Interviewer: How does a small protein grip a site where greasy side chains and open backbone hydrogen-bonding groups lie among charged residues? That is the problem posed by the LPS export ABC transporter periplasmic protein LptC from a Saprospiraceae bacterium.

The target sequence is: MIRLFYLLFCLPMVIMGCENDIAAVNELFRAFEPGVEIATDIDMLYSDSALVRVRVQGPTLVRHLDKVKPHDEFPDGLHVDFMEIDGTISSTLDAEHGDRFTRDKKVIVRDNVVLQNTKGEKLETNELIWDELKGEVYTDRFVRITKPDEIILAYGFRANQSFTEYELLKVVAKLKADEFQEELKN

The starting minibinder, of 70 residues, is: GVYVFDEDGNLEEVKDPEEPLIPGSKEEFVEALKKKKKLTEEQAKELIDFLSKFFEGYILENGQLAFEKK

Backbone model:
């Protein structure tokens, strides 16, 4: 690294070359930063009481080993299968970012959050909190519920993690799905 | 078609609206939604951002919101 810095001393591409040495040092420093563990191609299976099984998958897990506030981060997205004891999937959760706070037993997922059940019902939102202890999912944010026959726009949502029972706190609009199906094909 | 909110919050089509459709600014829609749906400004902006994917927005002469499907 120091020799590489001396080699870049001779030329104006060293403007970038000083940046090259700095960038290389910065990347190496991040790779060896204490208190952080990185794993890729994550596939984890949890069971909290032999009643509920949860599978979490994602490209990247960043484990923050902070003694005060340890948590796991999914910076490149995650997929969650909520399963019955027999292994059948009752619902799925997808998001572009997640934080699991192990001390609080909560997961906060953000960005293009999609929760789906086996009845063809889909919830879409920008932020959802998964309470692992209670087996519940909720948000105070704007949600879109797409059902086979209607679309519901609301603020606030709470459900069990299997997405079989839910409530909406403040419904603000309902649309007929058959009139808007073409617009909803995403 | 032109859509308006009914009493239950459903967007229902009105085949021949009797009032002229007046194009409204985003700020006018925000204020109308804050009052009609009792939303915060942030919530009203989020709802408008979603609805604008599907609708053009208008304000009726009585101050009610109307929407035309894109």
């Amino acid at each position: 690294m120091i020799r590489l810095f001396y080699l870049l001393f001779c030329l104006p591409m060293v403007i970038m070359g000083c940046e090259n040495d700095i960038a290389a040092v910065n990347e190496l420093f991040r790779a060896f930063e204490p208190g952080v563990e990185i794993a890729t191609d994550i596939d984890m299976l949890y069971s909290d009481s032999a009643l509920v099984r949860v599978r979490v998958q994602g490209p990247t897990l960043v484990r923050h080993l902070d003694k005060v506030k340890p948590h796991d981060e999914f910076p490149d997205g995650l997929h969650v299968d909520f399963m019955e004891i027999d292994g059948t999937i009752s619902s799925t959760l997808d998001a572009e970012h997640g934080d699991r706070f192990t001390r609080d037993k909560k997961v906060i997922v953000r960005d293009n959050v999609v929760l789906q059940n086996t009845k063809g019902e889909k919830l879409e939102t920008n932020e959802l909190i998964w309470d692992e202890l209670k087996g519940e999912v909720y948000t105070d944010r704007f949600v879109r519920i797409t059902k086979p026959d209607e679309i519901i726009l609301a603020y606030g949502f709470r459900a069990n993690q299997s997405f079989t029972e839910y409530e909406l706190l403040k419904v603000v609009a309902k649309l007929k799905a058959d009139e808007f199906q073409e617009e909803l094909k995403n | 078609g032109v859509y308006v909110f009914d009493e239950d919050g459903n967007l229902e089509e009105v085949k021949d609206p009797e009032e002229p459709l007046i194009p409204g600014s985003k700020e006018e829609f925000v204020e109308a939604l804050k009052k009609k749906k009792k939303l915060t400004e942030e919530q009203a902006k989020e709802l408008i951002d979603f609805l604008s994917k599907f609708f053009e927005g208008y304000i009726l002469e009585n101050g009610q919101l109307a929407f035309e499907k894109k």

Designer: All structures and outcomes here are computed predictions, and none is a measurement. The binder's second strand pairs with the target backbone at K174, while its second helix lies against target F142, L153, Y155 and V172. Positions above 70 always belong to the target, and each mutant changes the best binder design so far.

Interviewer: What do L11→I and E46→L do?

Designer: They are predicted to weaken binding greatly. Strand residue L11 pairs with target K174 and touches L175, while helix residue E46 hydrogen-bonds to Y155. The mutant has no reliable placement, and neither replacement can be singled out.

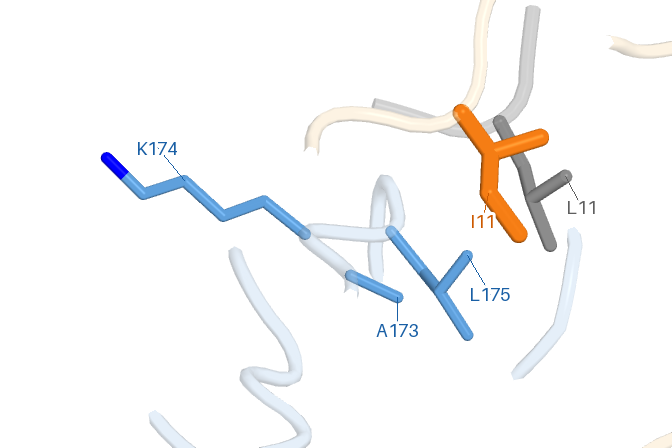
L11→I beside target A173, K174 and L175, with the old side chain gray, the new one orange and target residues blue. Only one of the repeated predictions is pictured each time, with dashes for its possible hydrogen bonds; the text counts only contacts that most of the models share.

Interviewer: And L39→F, in the loop between the helices?

Designer: That mutant is less likely to bind, by the model. L39 rests against target Y155. A rigid ring may fit poorly there, though the resulting complex is too uncertain to tell.

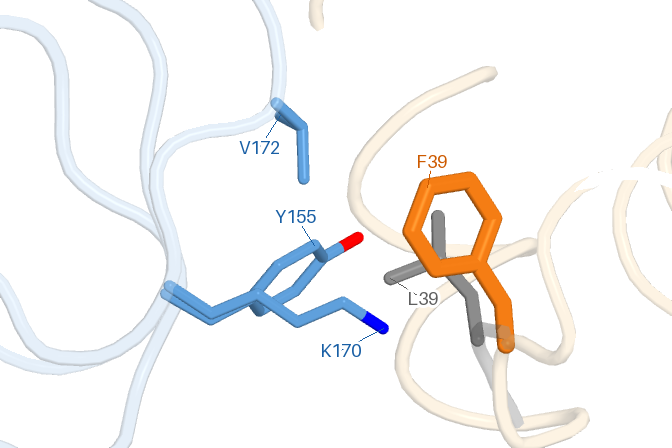
L39→F near target Y155, K170 and V172.

Interviewer: What about N10→Y with F50→Y?

Designer: The pair is predicted to boost binding and gives the best design so far. On the strand, Y10 still touches target K174 and adds packing and a hydrogen bond with E150. On the helix, Y50 keeps F142 and L153, reaches L184, and hydrogen-bonds to R144 where phenylalanine only packed. A ring with a polar tip plausibly suits such mixed surroundings, but either replacement could be responsible.

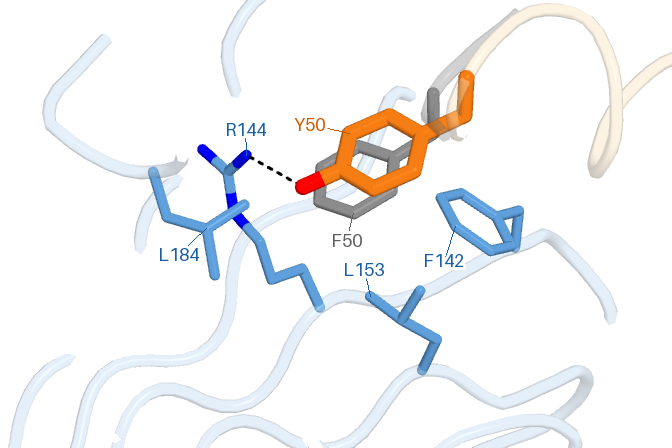
F50→Y among target F142, R144, L153 and L184.

Interviewer: How do E12→W and E46→M fare?

Designer: They are far inferior by the score. Both remove polar contacts, E12's salt bridge to target K176 and E46's hydrogen bond to Y155. Without a dependable structure, the cause stays open.

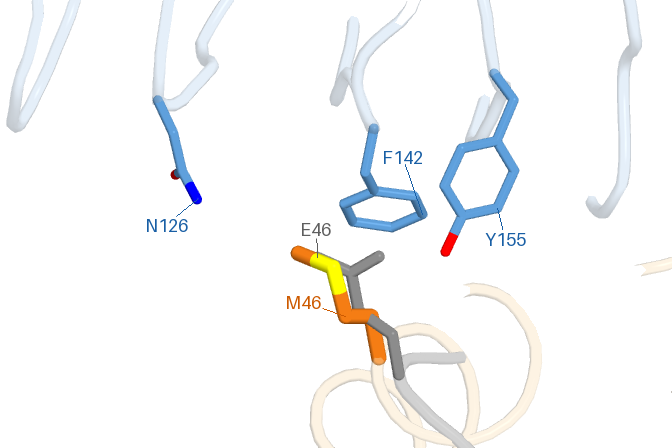
E46→M near target N126, F142 and Y155.

Interviewer: And K38→Q with Q43→M?

Designer: These are predicted to be neutral and are not kept. Loop position 38 still bonds to target K170, and helix position 43 to Y155, presumably because both use their backbones. Binder K37 stops packing against V172.

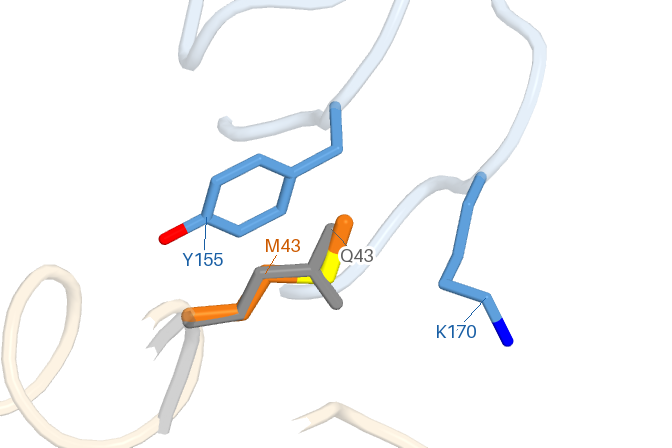
Q43→M beside target Y155 and K170.

Interviewer: What does E13→P do in the second strand?

Designer: Predicted binding is about unchanged, so E13 stays. Neither residue makes a lasting contact with the target here.

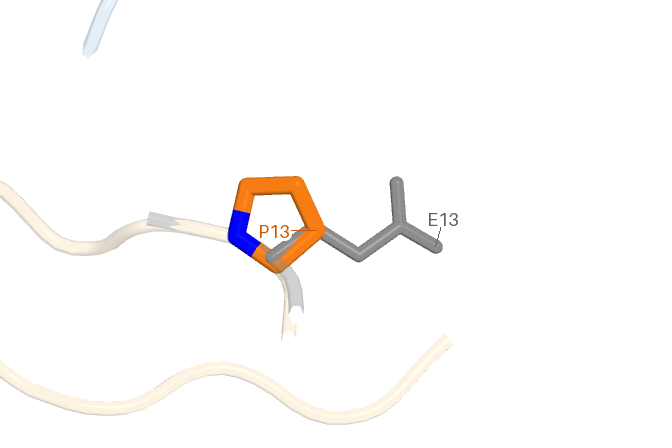
E13→P, with no target residue close enough to draw.

Interviewer: What of Y3→W with K37→F?

Designer: They are predicted to diminish binding. On the first strand, W3 keeps target F180 and adds packing against E179. On the first helix, F37 touches V172 but loses lysine's hydrogen bond to its backbone. Binder E46, Y50 and F55 also lose contacts, suggesting a wider disturbance.

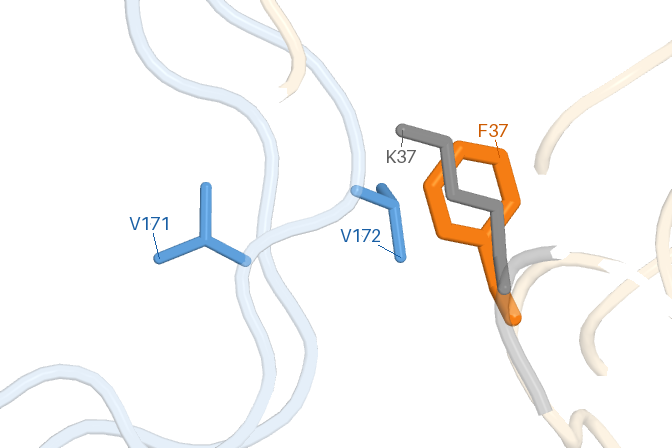
K37→F beside target V171 and V172.

Interviewer: And K38→M with F54→Q?

Designer: This mutant is inferior by the score. M38 retains the backbone bond to target K170. Q54 still lies against E183 and L184 and adds a hydrogen bond to E183's backbone, while binder K69 loses its packing there. Perhaps an amide covers this target helix less well than a ring, though that change is not isolated.

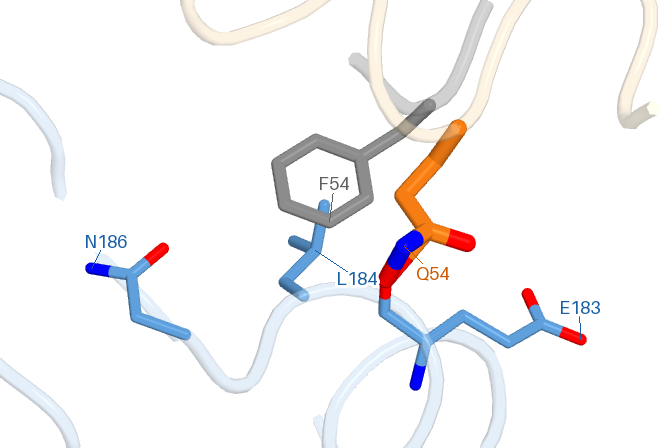
F54→Q near target E183, L184 and N186.

Interviewer: Suppose Y3→W comes with K37→R?

Designer: That is predicted to be deleterious. W3 again meets target E179 and F180, while R37 only grazes V172 and loses the backbone bond. Both mutants with W3 lack that bond, so the two possible causes cannot be separated.

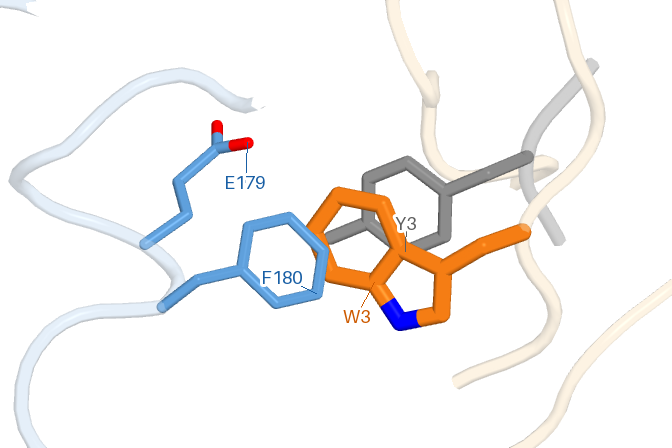
Y3→W beside target E179 and F180.

Interviewer: What about E12→Q alone?

Designer: It is level by the score and is not retained. The salt bridge to target K176 fades to a glancing contact, which suggests that it contributes little.

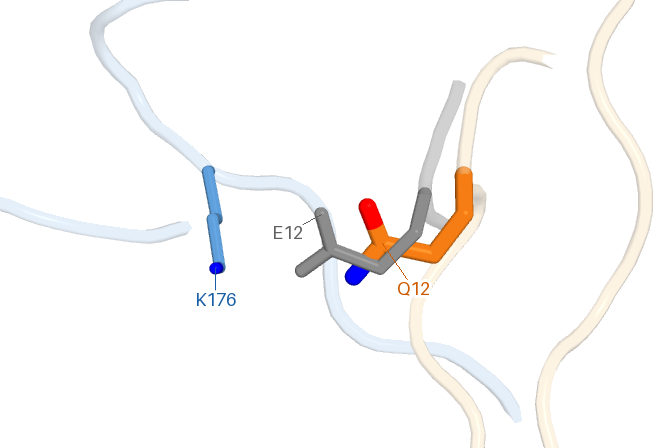
E12→Q beside target K176.

Interviewer: And L47→I, on the second helix?

Designer: The replacement is predicted to be neutral, so L47 stays. Isoleucine keeps target V172 and adds F142 and Y155, while binder F55 loses L175. Touching more residues need not improve a design.

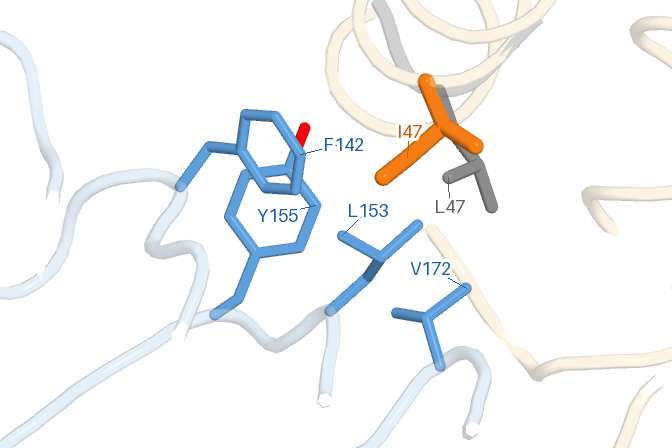
L47→I among target F142, L153, Y155 and V172.

Interviewer: How about E12→K with K38→R?

Designer: The mutant is about as likely to bind, by the model, and is set aside. R38 preserves the backbone bond to target K170. K12 puts a positive charge beside K176, further suggesting that the salt bridge is dispensable.

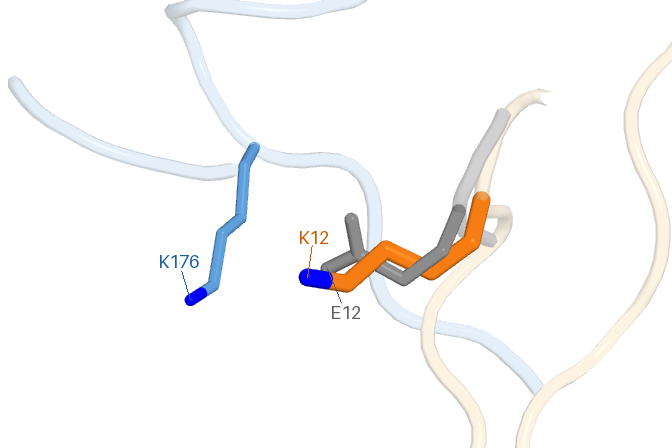
E12→K beside target K176.

Interviewer: What follows from Y3→P and L47→A?

Designer: Predicted binding weakens sharply, and no trustworthy complex emerges. Y3 normally touches target F180, and L47 touches V172. Proline may disrupt the strand, since it lacks a backbone NH, and alanine may leave a cavity.

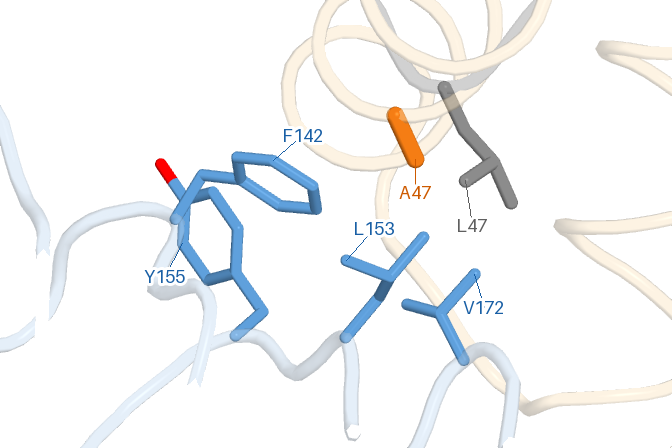
L47→A among target F142, L153, Y155 and V172.

Interviewer: And L51→F?

Designer: It is predicted to strengthen binding and joins the best design so far. On the second helix, leucine hardly reaches target L153, whereas phenylalanine sits against it. The larger side chain probably fills spare hydrophobic space, outweighing binder F55's lost contact with L175.

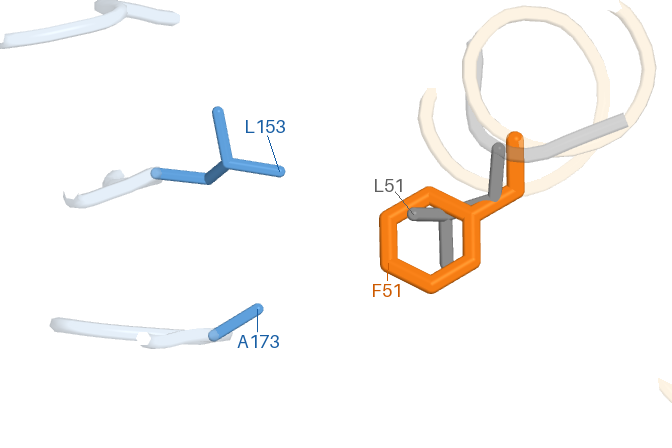
L51→F near target L153 and A173.

Interviewer: What about Y3→K with L39→Q?

Designer: They are predicted to be strongly deleterious. Y3 bonds to target E179 and touches F180, while L39 lies against Y155 and V172. Polar replacements may suit these greasy contacts poorly, but the mutant cannot be placed with confidence.

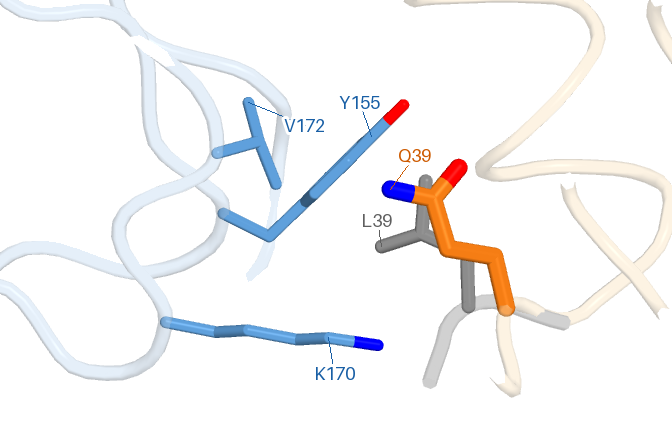
L39→Q near target Y155, K170 and V172.

Interviewer: And G9→D with K53→Q?

Designer: This mutant is superior by the score, so both carry forward. D9 keeps glycine's backbone pairing with target K174, and helix position 53 has no persistent target contact before or after. The contacts do not explain the gain.

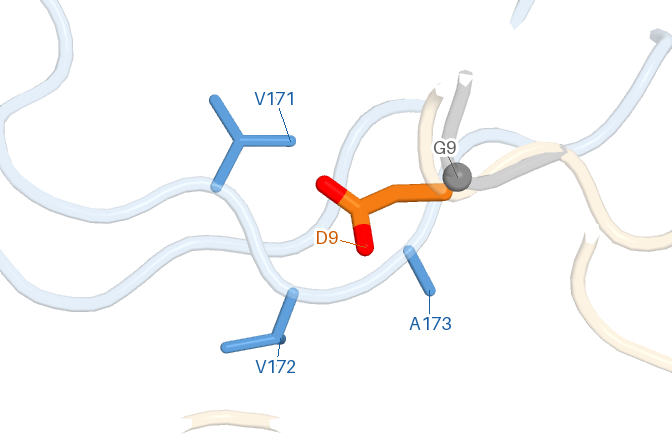
G9→D near target V171, V172 and A173.

Interviewer: How do Y3→M and E46→K fare?

Designer: They are predicted to diminish binding greatly. M3 still touches target F180, but K46 trades glutamate's hydrogen bond and packing with Y155 for contact with F142. Binder L11 and K69 also lose packing against F180 and E183, respectively. Leaving Y155 may account for part of the cost.

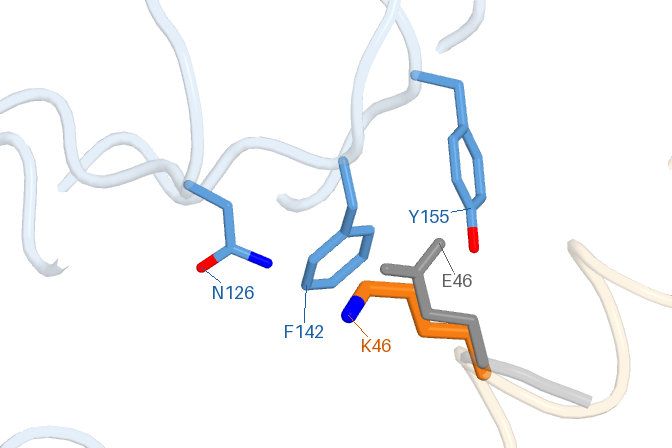
E46→K near target N126, F142 and Y155.

Interviewer: What about E46→Y with L47→V?

Designer: Together they are predicted to be beneficial, and both are kept. Y46 gives up the hydrogen bond but lies against both target Y155 and F142, while V47 keeps F142 and V172 and adds Y155. Binder Q43 now hydrogen-bonds to K170 instead of Y155, L39 leaves Y155, F51 gains V172 and D9 gains V171. A ring beside a compact side chain may fit this aromatic patch better, though the credit belongs to the pair.

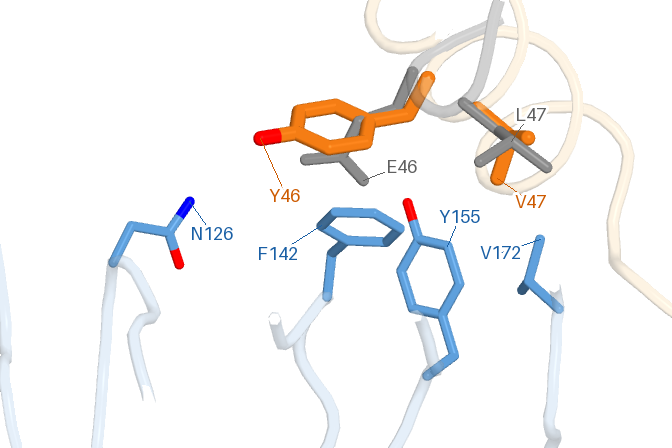
L47→V and E46→Y among target N126, F142, Y155 and V172.

Interviewer: Which design is best overall?

Designer: That one, carrying G9→D, N10→Y, E46→Y, L47→V, F50→Y, L51→F and K53→Q. By the model, it is far more likely to bind than the starting design, and its interface is predicted with confidence.

Its sequence is: GVYVFDEDDYLEEVKDPEEPLIPGSKEEFVEALKKKKKLTEEQAKYVIDYFSQFFEGYILENGQLAFEKK

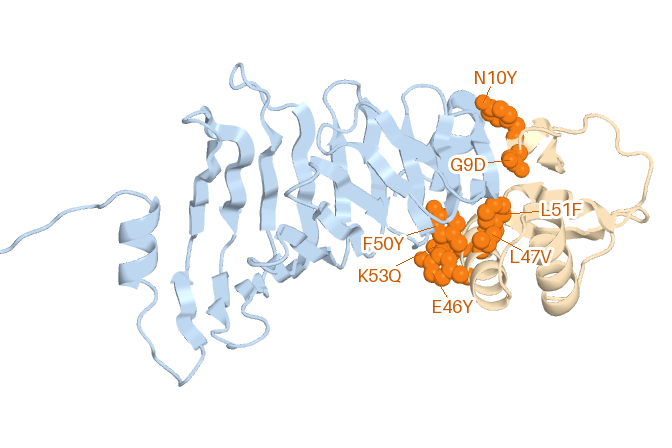
The final complex, with the target pale blue, the binder pale orange and side chains that differ from the start as orange spheres.

Interviewer: So what does this target want from a binder?

Designer: The predictions favor a helix that covers target F142, L153, Y155 and V172 with rings at binder positions 46, 50 and 51 and a branched hydrophobic residue at 47. Of these, only F51's benefit is shown in isolation. They also favor backbone pairing with target K174 through positions 9 and 11, and tyrosines at 10 and 50 that reach E150 and R144. Binder Y3, F54, F55 and K69 hold the target's helix, while K37 bonds to the backbone of V172.

Positions 12, 13, 38 and 43 appear tolerant. The predictions disfavor phenylalanine in place of L39 and, on the less certain evidence of paired replacements, glutamine at 39 or 54, isoleucine at 11, alanine at 47, leucine, methionine or lysine at 46, and the loss of Y3 or K37.